# Edits to a minibinder against dynein light chain

The target is dynein light chain from Sporadotrichida.

Target sequence: MEASDKKQFTSIKTQIEKIVDDKVDEIFKDYNYDGQNAQEKSNQVAEAIVKEAQQLASKNFKLQAIAMVLNKETSGFHLSASCYWDSTQDGNINKKFDKFETFYVIITLFGISRA

Starting binder sequence: RRPRRRVVIVFRFRVPPGAPVYASIVVTLDGDGNPVRVPIPLTADVRARIVIEFDPDDPNVVRIRIRIGNLVIDVVARIDDQGRVRVDVDVSNQ

The predicted pose of the binder on its target:
């Protein structure tokens, strides 16, 4: 694919998904759910993802990331999104990380074309 | 004239008493990845609606409205004429 002809989020999606996976692993490596630090952890991972992913997005996309850290005692989680955007260019990533013993991490990221 | 783009996100979940949930919203402004952090204080039966709005003709501004029960948080993040990120937050009950 010739990158100069396309401004589609799908062209960088897999690379951003890897960034998401790597940042979650790095930031939550030794973390057990702690209400006092959960907010800062969610801030750190969302910021780290966007800062690294912005190198891939360059001037083509505005990125928004939402990170949630949920105690595994949380029940009934339901997330939905409605978007008024250009489906040929814009896109999203939704990932739930269930591999930690005491908590979930949920990452929702949106890429909105600047074009 | 391009239409505004909008993302509406709805969270619904039940949290045991005394087990707070935290969320962070990070958005970029005009190429540098400047984060806007909005802590969301979540307690028991959480129903949250987040609307993020972009105007393609005003790329230096993002608007976020967060509704949790009767609590409304309105955030306007912008790049000022000196290139600095300015965040205005208004909190109300309705």
């Amino acid at each position: 694919m010739e990158a100069s002809d396309k401004k589609q989020f799908t062209s960088i999606k897999t690379q951003i998904e890897k960034i998401v996976d790597d940042k979650v692993d790095e930031i939550f490596k030794d973390y057990n759910y702690d209400g006092q630090n959960a907010q800062e952890k969610s801030n750190q991972v969302a910021e780290a993802i966007v800062k690294e992913a912005q190198q891939l997005a360059s001037k083509n996309f505005k990125l928004q990331a939402i990170a949630m850290v949920l105690n595994k005692e949380t029940s009934g989680f339901h997330l939905s999104a409605s978007c008024y955007w250009d489906s040929t260019q814009d896109g999203n990533i939704n990932k739930k990380f269930d591999k930690f013993e005491t908590f979930y991490v949920i990452i929702t990221l949106f890429g909105i074309s600047r074009a | 004239r391009r239409p505004r783009r909008r993302v509406v996100i709805v969270f619904r979940f039940r949290v045991p008493p005394g087990a707070p949930v935290y969320a962070s919203i990070v958005v970029t402004l005009d190429g540098d990845g400047n984060p806007v952090r909005v802590p969301i204080p979540l307690t028991a039966d959480v129903r949250a609606r987040i609307v993020i709005e972009f105007d393609p003709d005003d790329p230096n501004v993002v608007r976020i409205r967060i509704r949790i029960g009767n609590l409304v948080i309105d955030v306007v993040a912008r790049i000022d004429d000196q290139g600095r990120v300015r965040v205005d937050v208004d909190v109300s009950n309705q």

All structures and outcomes described here came from a prediction model, not from measurement, and real binding may differ.

## Trial 1: V8S/F13S

With V8S/F13S introduced, the predicted verdict for binding was no real change, and the starting design remained the template. Both positions lay in the binder's first strand. Ser8 kept valine's backbone hydrogen bond to the target's Ser82. Phe13 had rested against the target's Met68, Thr74 and Phe77, whereas serine only grazed Gly76 and Phe77, suggesting that the ring was dispensable.

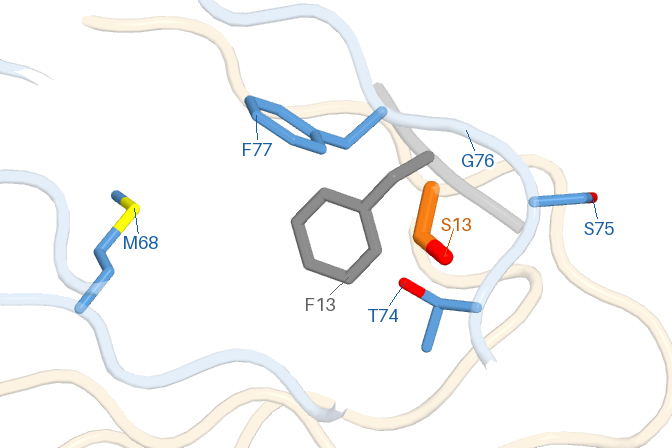
F13S beside target Met68, Thr74 and Phe77, with the old side chain in gray, the new one in orange and target residues in blue. Dashes in these pictures mark polar contacts in a single prediction; the text follows the consensus of the predictions, so the two can differ.

## Trial 2: F11M/A23M

The modelled interaction of the F11M/A23M variant kept about the strength of the template, which stayed in place. In the first strand, Met11 retained phenylalanine's contact with the target's Met68 and Leu79 but not Phe77. In the second, Met23 lost alanine's backbone hydrogen bond to the target's Gln39 but reached Ile66 as well as Met68. This hydrophobic patch seemed to accept flexible, nonpolar replacements.

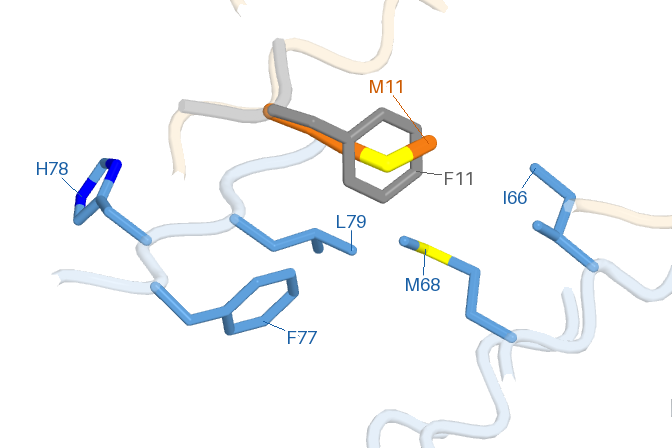
F11M with target Ile66, Met68, Phe77 and Leu79.

## Trial 3: R6D/V10I

What R6D/V10I did in the model was reduce binding, and the pair was discarded. Arg6 and Val10 had tied the binder's first strand to the target's backbone at Tyr84 and Ser80, with Arg6 also lying against Tyr84. The variant could not be placed reliably, so its contacts were unknown. Aspartate reverses the charge and favors strands poorly, making it a plausible but unproven cause.

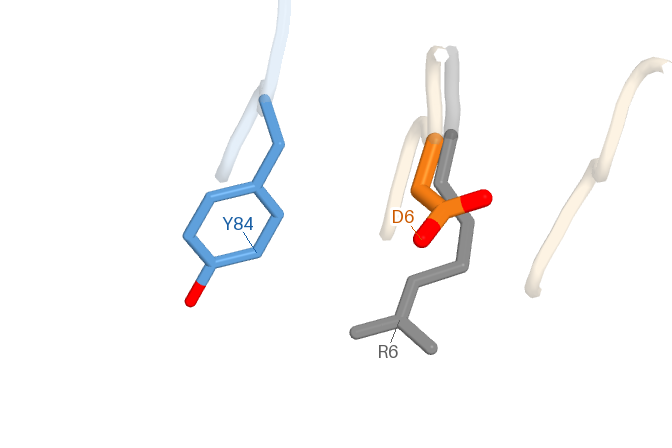
R6D next to target Tyr84.

## Trial 4: R5K/R14V

In silico, R5K/R14V raised affinity greatly, and the variant became the template. At the start of the first strand, Lys5 kept arginine's salt bridge to the target's Asp90 and its contact with Trp85, while giving up Ile112 and a hydrogen bond to the Ser113 backbone. In the loop after that strand, Val14 preserved the backbone bond to the target's Ser75.

Elsewhere, the binder's Ile9 reached the target's Leu79, and its Ser24 bonded to Ser42. These modest shifts did not readily explain so large a gain.

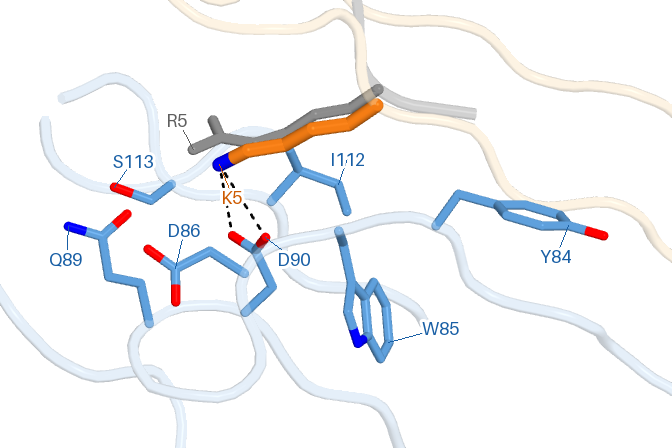
R5K among target Trp85, Asp90, Ile112 and Ser113.

## Trial 5: V8N/V27L

Introducing V8N/V27L brought a predicted verdict of severe impairment, and the template was retained. Asn8 still hydrogen-bonded to the target's Ser82, but no longer backbone to backbone. Leu27, in the second strand, touched the target's Gln64 as valine had. The binder shifted, losing the Lys5 salt bridge to target Asp90 and the Arg6 backbone bond to target Tyr84. Since serine had been tolerated at position 8, polarity alone was an unlikely cause; asparagine may have disturbed the strand pairing.

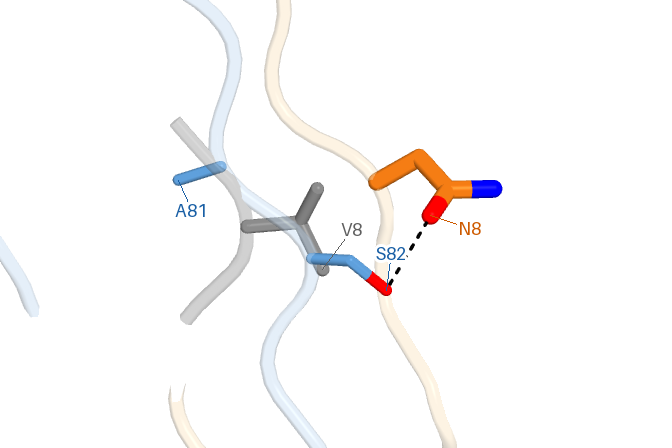
V8N near target Ala81 and Ser82, with the old binder laid onto the new pose.

## Trial 6: K5R/R6F

The K5R/R6F interaction was computed to lose strength against the template and was set aside. Arg5 kept the salt bridge to the target's Asp90 and bonded to the Ser113 backbone, but lacked lysine's contact with Trp85. Phe6 hardly met the target's Tyr84 and lost arginine's backbone bond to it. This end of the strand had apparently loosened, through either edit or both.

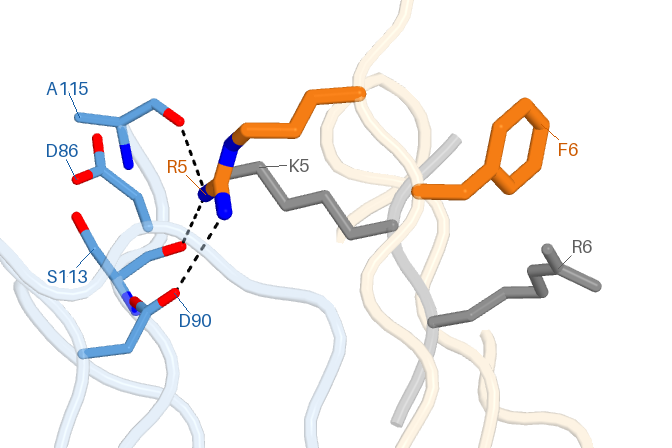
K5R/R6F with target Asp86, Asp90, Ser113 and Ala115, the old binder laid onto the new pose.

## Trial 7: I40R/N60R

I40R/N60R sharply reduced predicted binding and was not carried forward. Both positions lay in binder loops, where Ile40 had only brushed the target's Gln39 and Asn60 its Lys62. No dependable pose emerged. An arginine near the target's Lys62 and Arg114 might be repelled, or the binder's own fold might have suffered, but no contacts were available to decide.

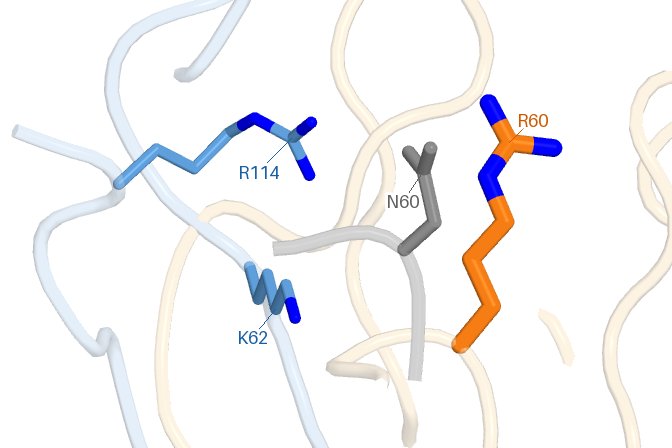
N60R near target Lys62 and Arg114, with the variant laid onto the earlier design's pose.

## Trial 8: I25L/I40V

In silico, I25L/I40V increased affinity, and the variant took over as template. Leu25, in the second strand, lay against the target's Ile66 just as isoleucine had, while Val40 made no lasting target contact. The differences appeared elsewhere: the binder's Gly31 gained a backbone bond to target Ser58, Asn60 bonded to target Arg114, and Pro35 moved from target Glu47 to Val50. The binder's Ser24 lost some hydrogen bonding. A subtle reseating of the loops may have supplied the benefit.

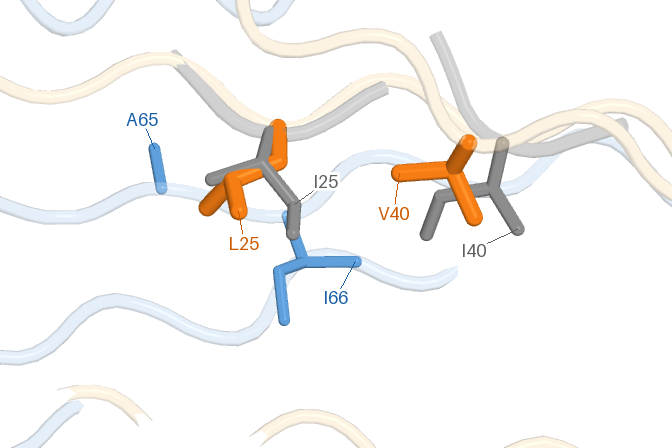
I25L/I40V, with target Ala65 and Ile66 drawn.

## Trial 9: V27E/R37L

With V27E/R37L, the expected verdict was a major impairment, so the template stood. Glu27 added a salt bridge to the target's Lys62 and a hydrogen bond to Gln64, which valine had merely touched. Leu37, in the third strand, still met Asn43 on the target's helix but could not replace arginine's salt bridge to Glu47. The binder's Ile9 also left target Ile66, and Gly31 left target Ser58. The new polar contacts apparently failed to repay these losses.

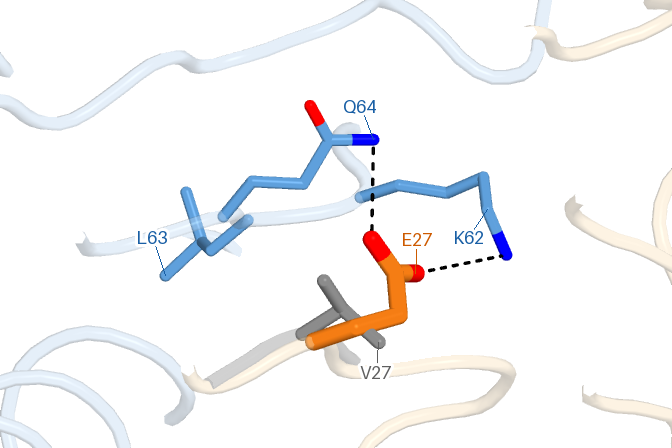
V27E beside target Lys62, Leu63 and Gln64.

## Trial 10: F11W/A23D

The modelled F11W/A23D interaction lost much of the template's strength and was rejected. Trp11 added the target's Ile66 to phenylalanine's contacts with Met68 and Leu79. Asp23 kept the backbone bond to target Gln39 but set a carboxylate against Met68. Methionines had been tolerated at both positions, so a charge on this nonpolar patch, crowding by tryptophan, or both were likely culprits.

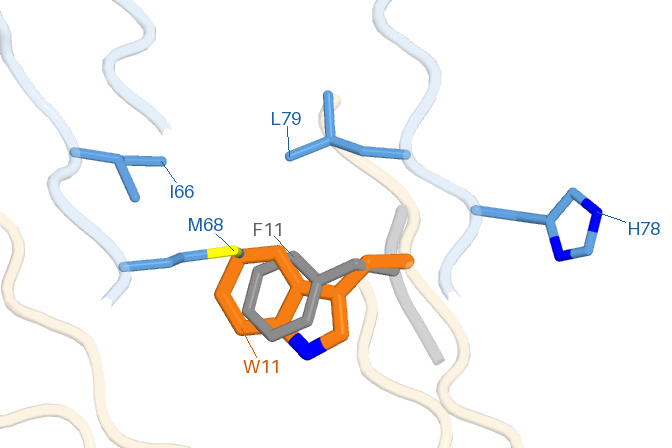
F11W against target Ile66, Met68 and Leu79.

## Trial 11: V14E/T28D

The computed effect of V14E/T28D was to reduce binding, and neither edit was kept. Glu14 still bonded to the target's Ser75 and added a backbone bond to Gly76. At the end of the second strand, Asp28 kept the backbone pairing with target Leu63, lost threonine's additional bond there, and gained a hydrogen bond to Gln54 and a salt bridge to Arg114. Meanwhile, binder residues Pro16, Ala19 and Pro20 lost touch with target Glu73, Asn71 and Tyr33, respectively. Loosening of that loop may have outweighed the gains.

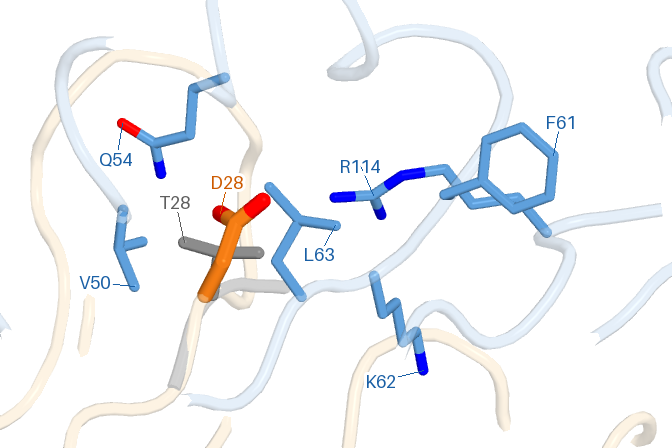
T28D among target Gln54, Leu63 and Arg114.

## Trial 12: K5V/R37Q

In silico, K5V/R37Q lowered affinity steeply, leaving the template unchanged. Val5 touched the target's Ile112 in place of Trp85 and Asp90, although the binder's Arg2 took up a salt bridge to Asp90. Gln37 hydrogen-bonded to the target's Asn43 but lacked the bridge to Glu47. Each edit removed a positive charge from beside an acidic partner, which probably contributed to the loss.

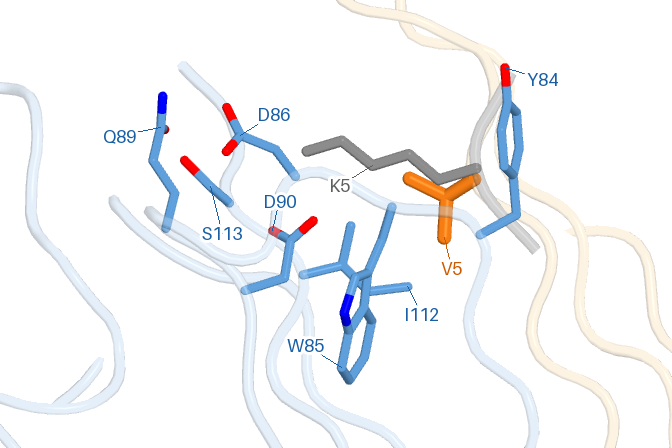
K5V with target Trp85, Asp90 and Ile112.

## Trial 13: R6Y/F54L

When R6Y/F54L was introduced, the predicted verdict was impairment, and the template was kept. Tyr6 reproduced arginine's backbone bond and contact with the target's Tyr84. In the binder's fourth strand, Leu54 retained phenylalanine's contact with target Lys62 and Ile112 but not Gln64. The binder's Arg2 and Leu29 also lost hydrogen bonds to target Ala115 and Arg114, respectively. Losing the ring at position 54 or the charge at position 6 could have been responsible.

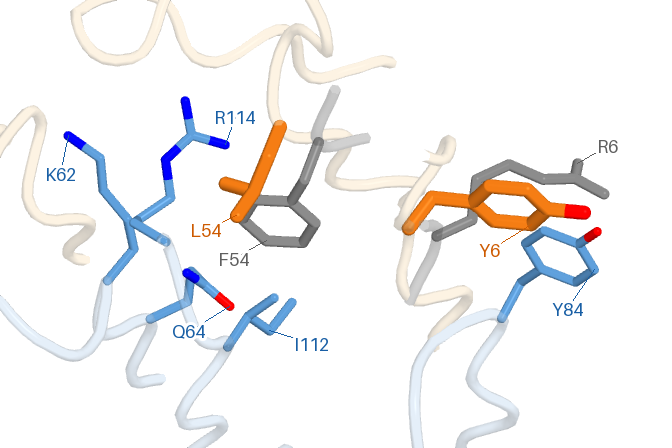
F54L and R6Y with target Lys62, Gln64, Tyr84 and Ile112.

## Trial 14: K5R/V14R

The K5R/V14R variant was predicted to interact far more weakly than the template and was dropped. It reversed trial 4. Arg5 regained the target's Ile112 and Ser113 while keeping Trp85 and Asp90, and Arg14 held the backbone bond to target Ser75. However, binder residues Val7, Gly31 and Pro35 lost target Trp85, Ser58 and Val50, respectively. The result reinforced the value of Lys5 and Val14 together without separating their contributions.

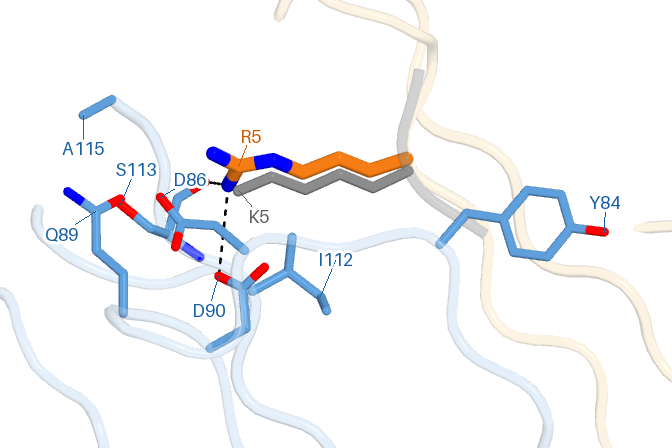
K5R near target Asp90, Ile112 and Ser113.

## Trial 15: A19H/F54H

What A19H/F54H did was boost predicted binding, making this variant the new template. In the loop before the second strand, His19 added a hydrogen bond to the target's Asn71, which alanine had only touched. His54 still lay against target Lys62 and Ile112, and now hydrogen-bonded to Lys62 and Gln64. The binder's Phe11 also reached target Ile66, and Thr28 reached Val50. Histidine offers a flat ring with polar nitrogens, which plausibly suited both sites, though neither edit was tested alone.

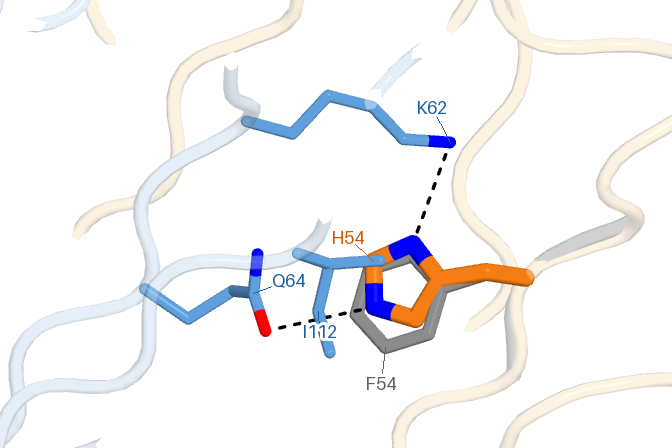
F54H with target Lys62, Gln64 and Ile112.

## Trial 16: R6I/S24T

In silico, R6I/S24T cut affinity heavily, and the pair was not adopted. The binder's Arg6 had paired with the target's Tyr84. Ser24, in the second strand, had paired with target Ala67 while nestling against Ser42 and Asn43 of the helix. Threonine's extra methyl group might have crowded that spot, but the variant's placement was too uncertain to show this.

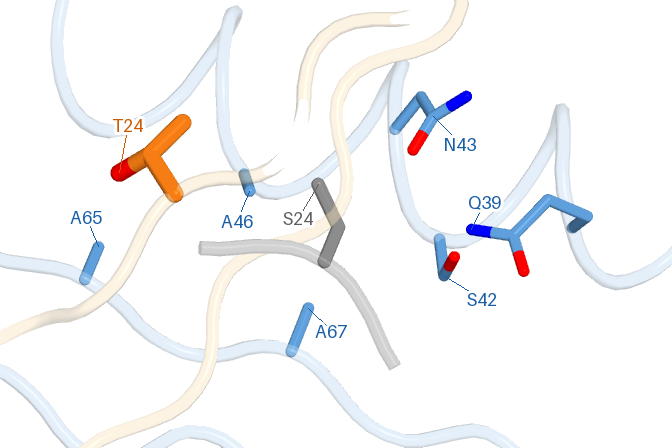
S24T near target Ser42, Asn43 and Ala67, with the variant laid onto the earlier design's pose.

## Trial 17: R6I/R37M

For R6I/R37M, the computed verdict was a large impairment, and the template remained. Again no trustworthy pose was found. The edits removed the binder's arginines beside target Tyr84 and Glu47, and uncharged methionine could not have formed the salt bridge to the latter. Every replacement of either arginine had accompanied a decline, although always alongside another edit.

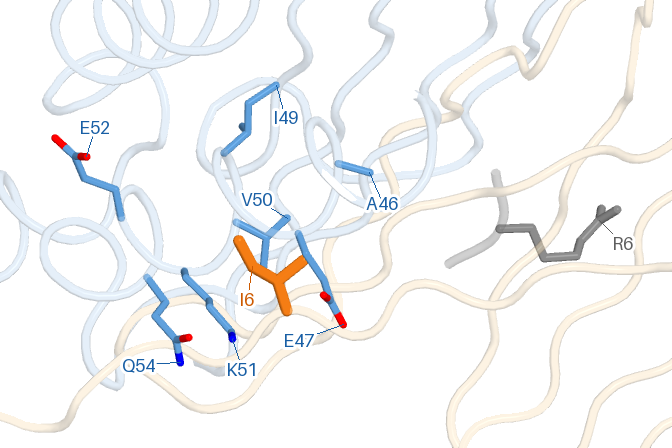
R6I, with target Ala46, Glu47, Val50 and Gln54 drawn and the variant laid onto the earlier design's pose.

## Trial 18: V10Y/V21I

The modelled V10Y/V21I interaction roughly matched the template in strength and did not displace it. Tyr10 kept the backbone bond to the target's Ser80, suggesting that this position contributed mainly through its main chain. Ile21, in the loop before the second strand, added target Thr74 to valine's contact with Leu70, while the binder's Phe11 lost target Ile66.

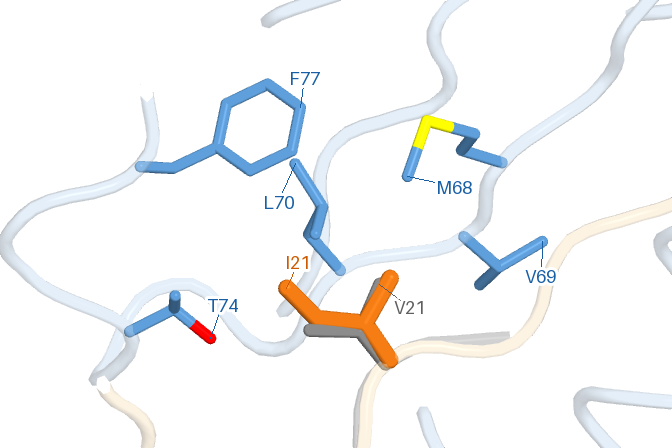
V21I beside target Leu70 and Thr74.

## The resulting design and what the target favors

The best design was that of trial 15, carrying R5K/R14V/A19H/I25L/I40V/F54H. It was predicted to bind far better than the starting design, with a confidently modelled interface.

Final binder sequence: RRPRKRVVIVFRFVVPPGHPVYASLVVTLDGDGNPVRVPVPLTADVRARIVIEHDPDDPNVVRIRIRIGNLVIDVVARIDDQGRVRVDVDVSNQ

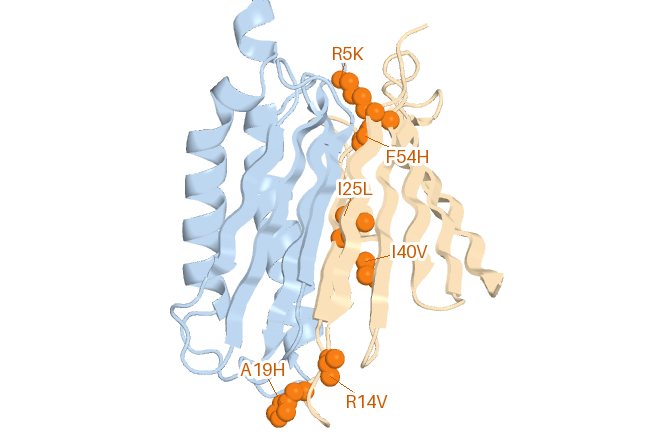
The whole final complex, with the target in pale blue, the binder in pale orange and side chains that differ from the start as orange spheres.

The predictions favored a binder that paired with two target strands. Binder positions 6, 8, 10 and 12 bonded to the backbone from Tyr84 to His78, and positions 22, 24, 26 and 28 from Val69 to Leu63. Nonpolar side chains at binder positions 7, 9, 11, 23 and 25 covered the target's Cys83, Phe110, Leu79, Ile66 and Met68. Binder positions 8, 10, 13 and 21 tolerated some variation.

Around this core, the predictions favored the binder's Lys5 by target Asp90, Arg6 against Tyr84 and Arg37 by Glu47, along with valine at 14 and histidines at 19 and 54 facing polar partners. They disfavored variants that replaced those basic residues, put acid at 23 or tryptophan at 11, enlarged Ser24 or Val27, or placed arginines at 40 and 60. Because edits came in pairs, these preferences for individual positions remained inferences. A new salt bridge was no guarantee of better predicted binding when strand or loop contacts were lost elsewhere.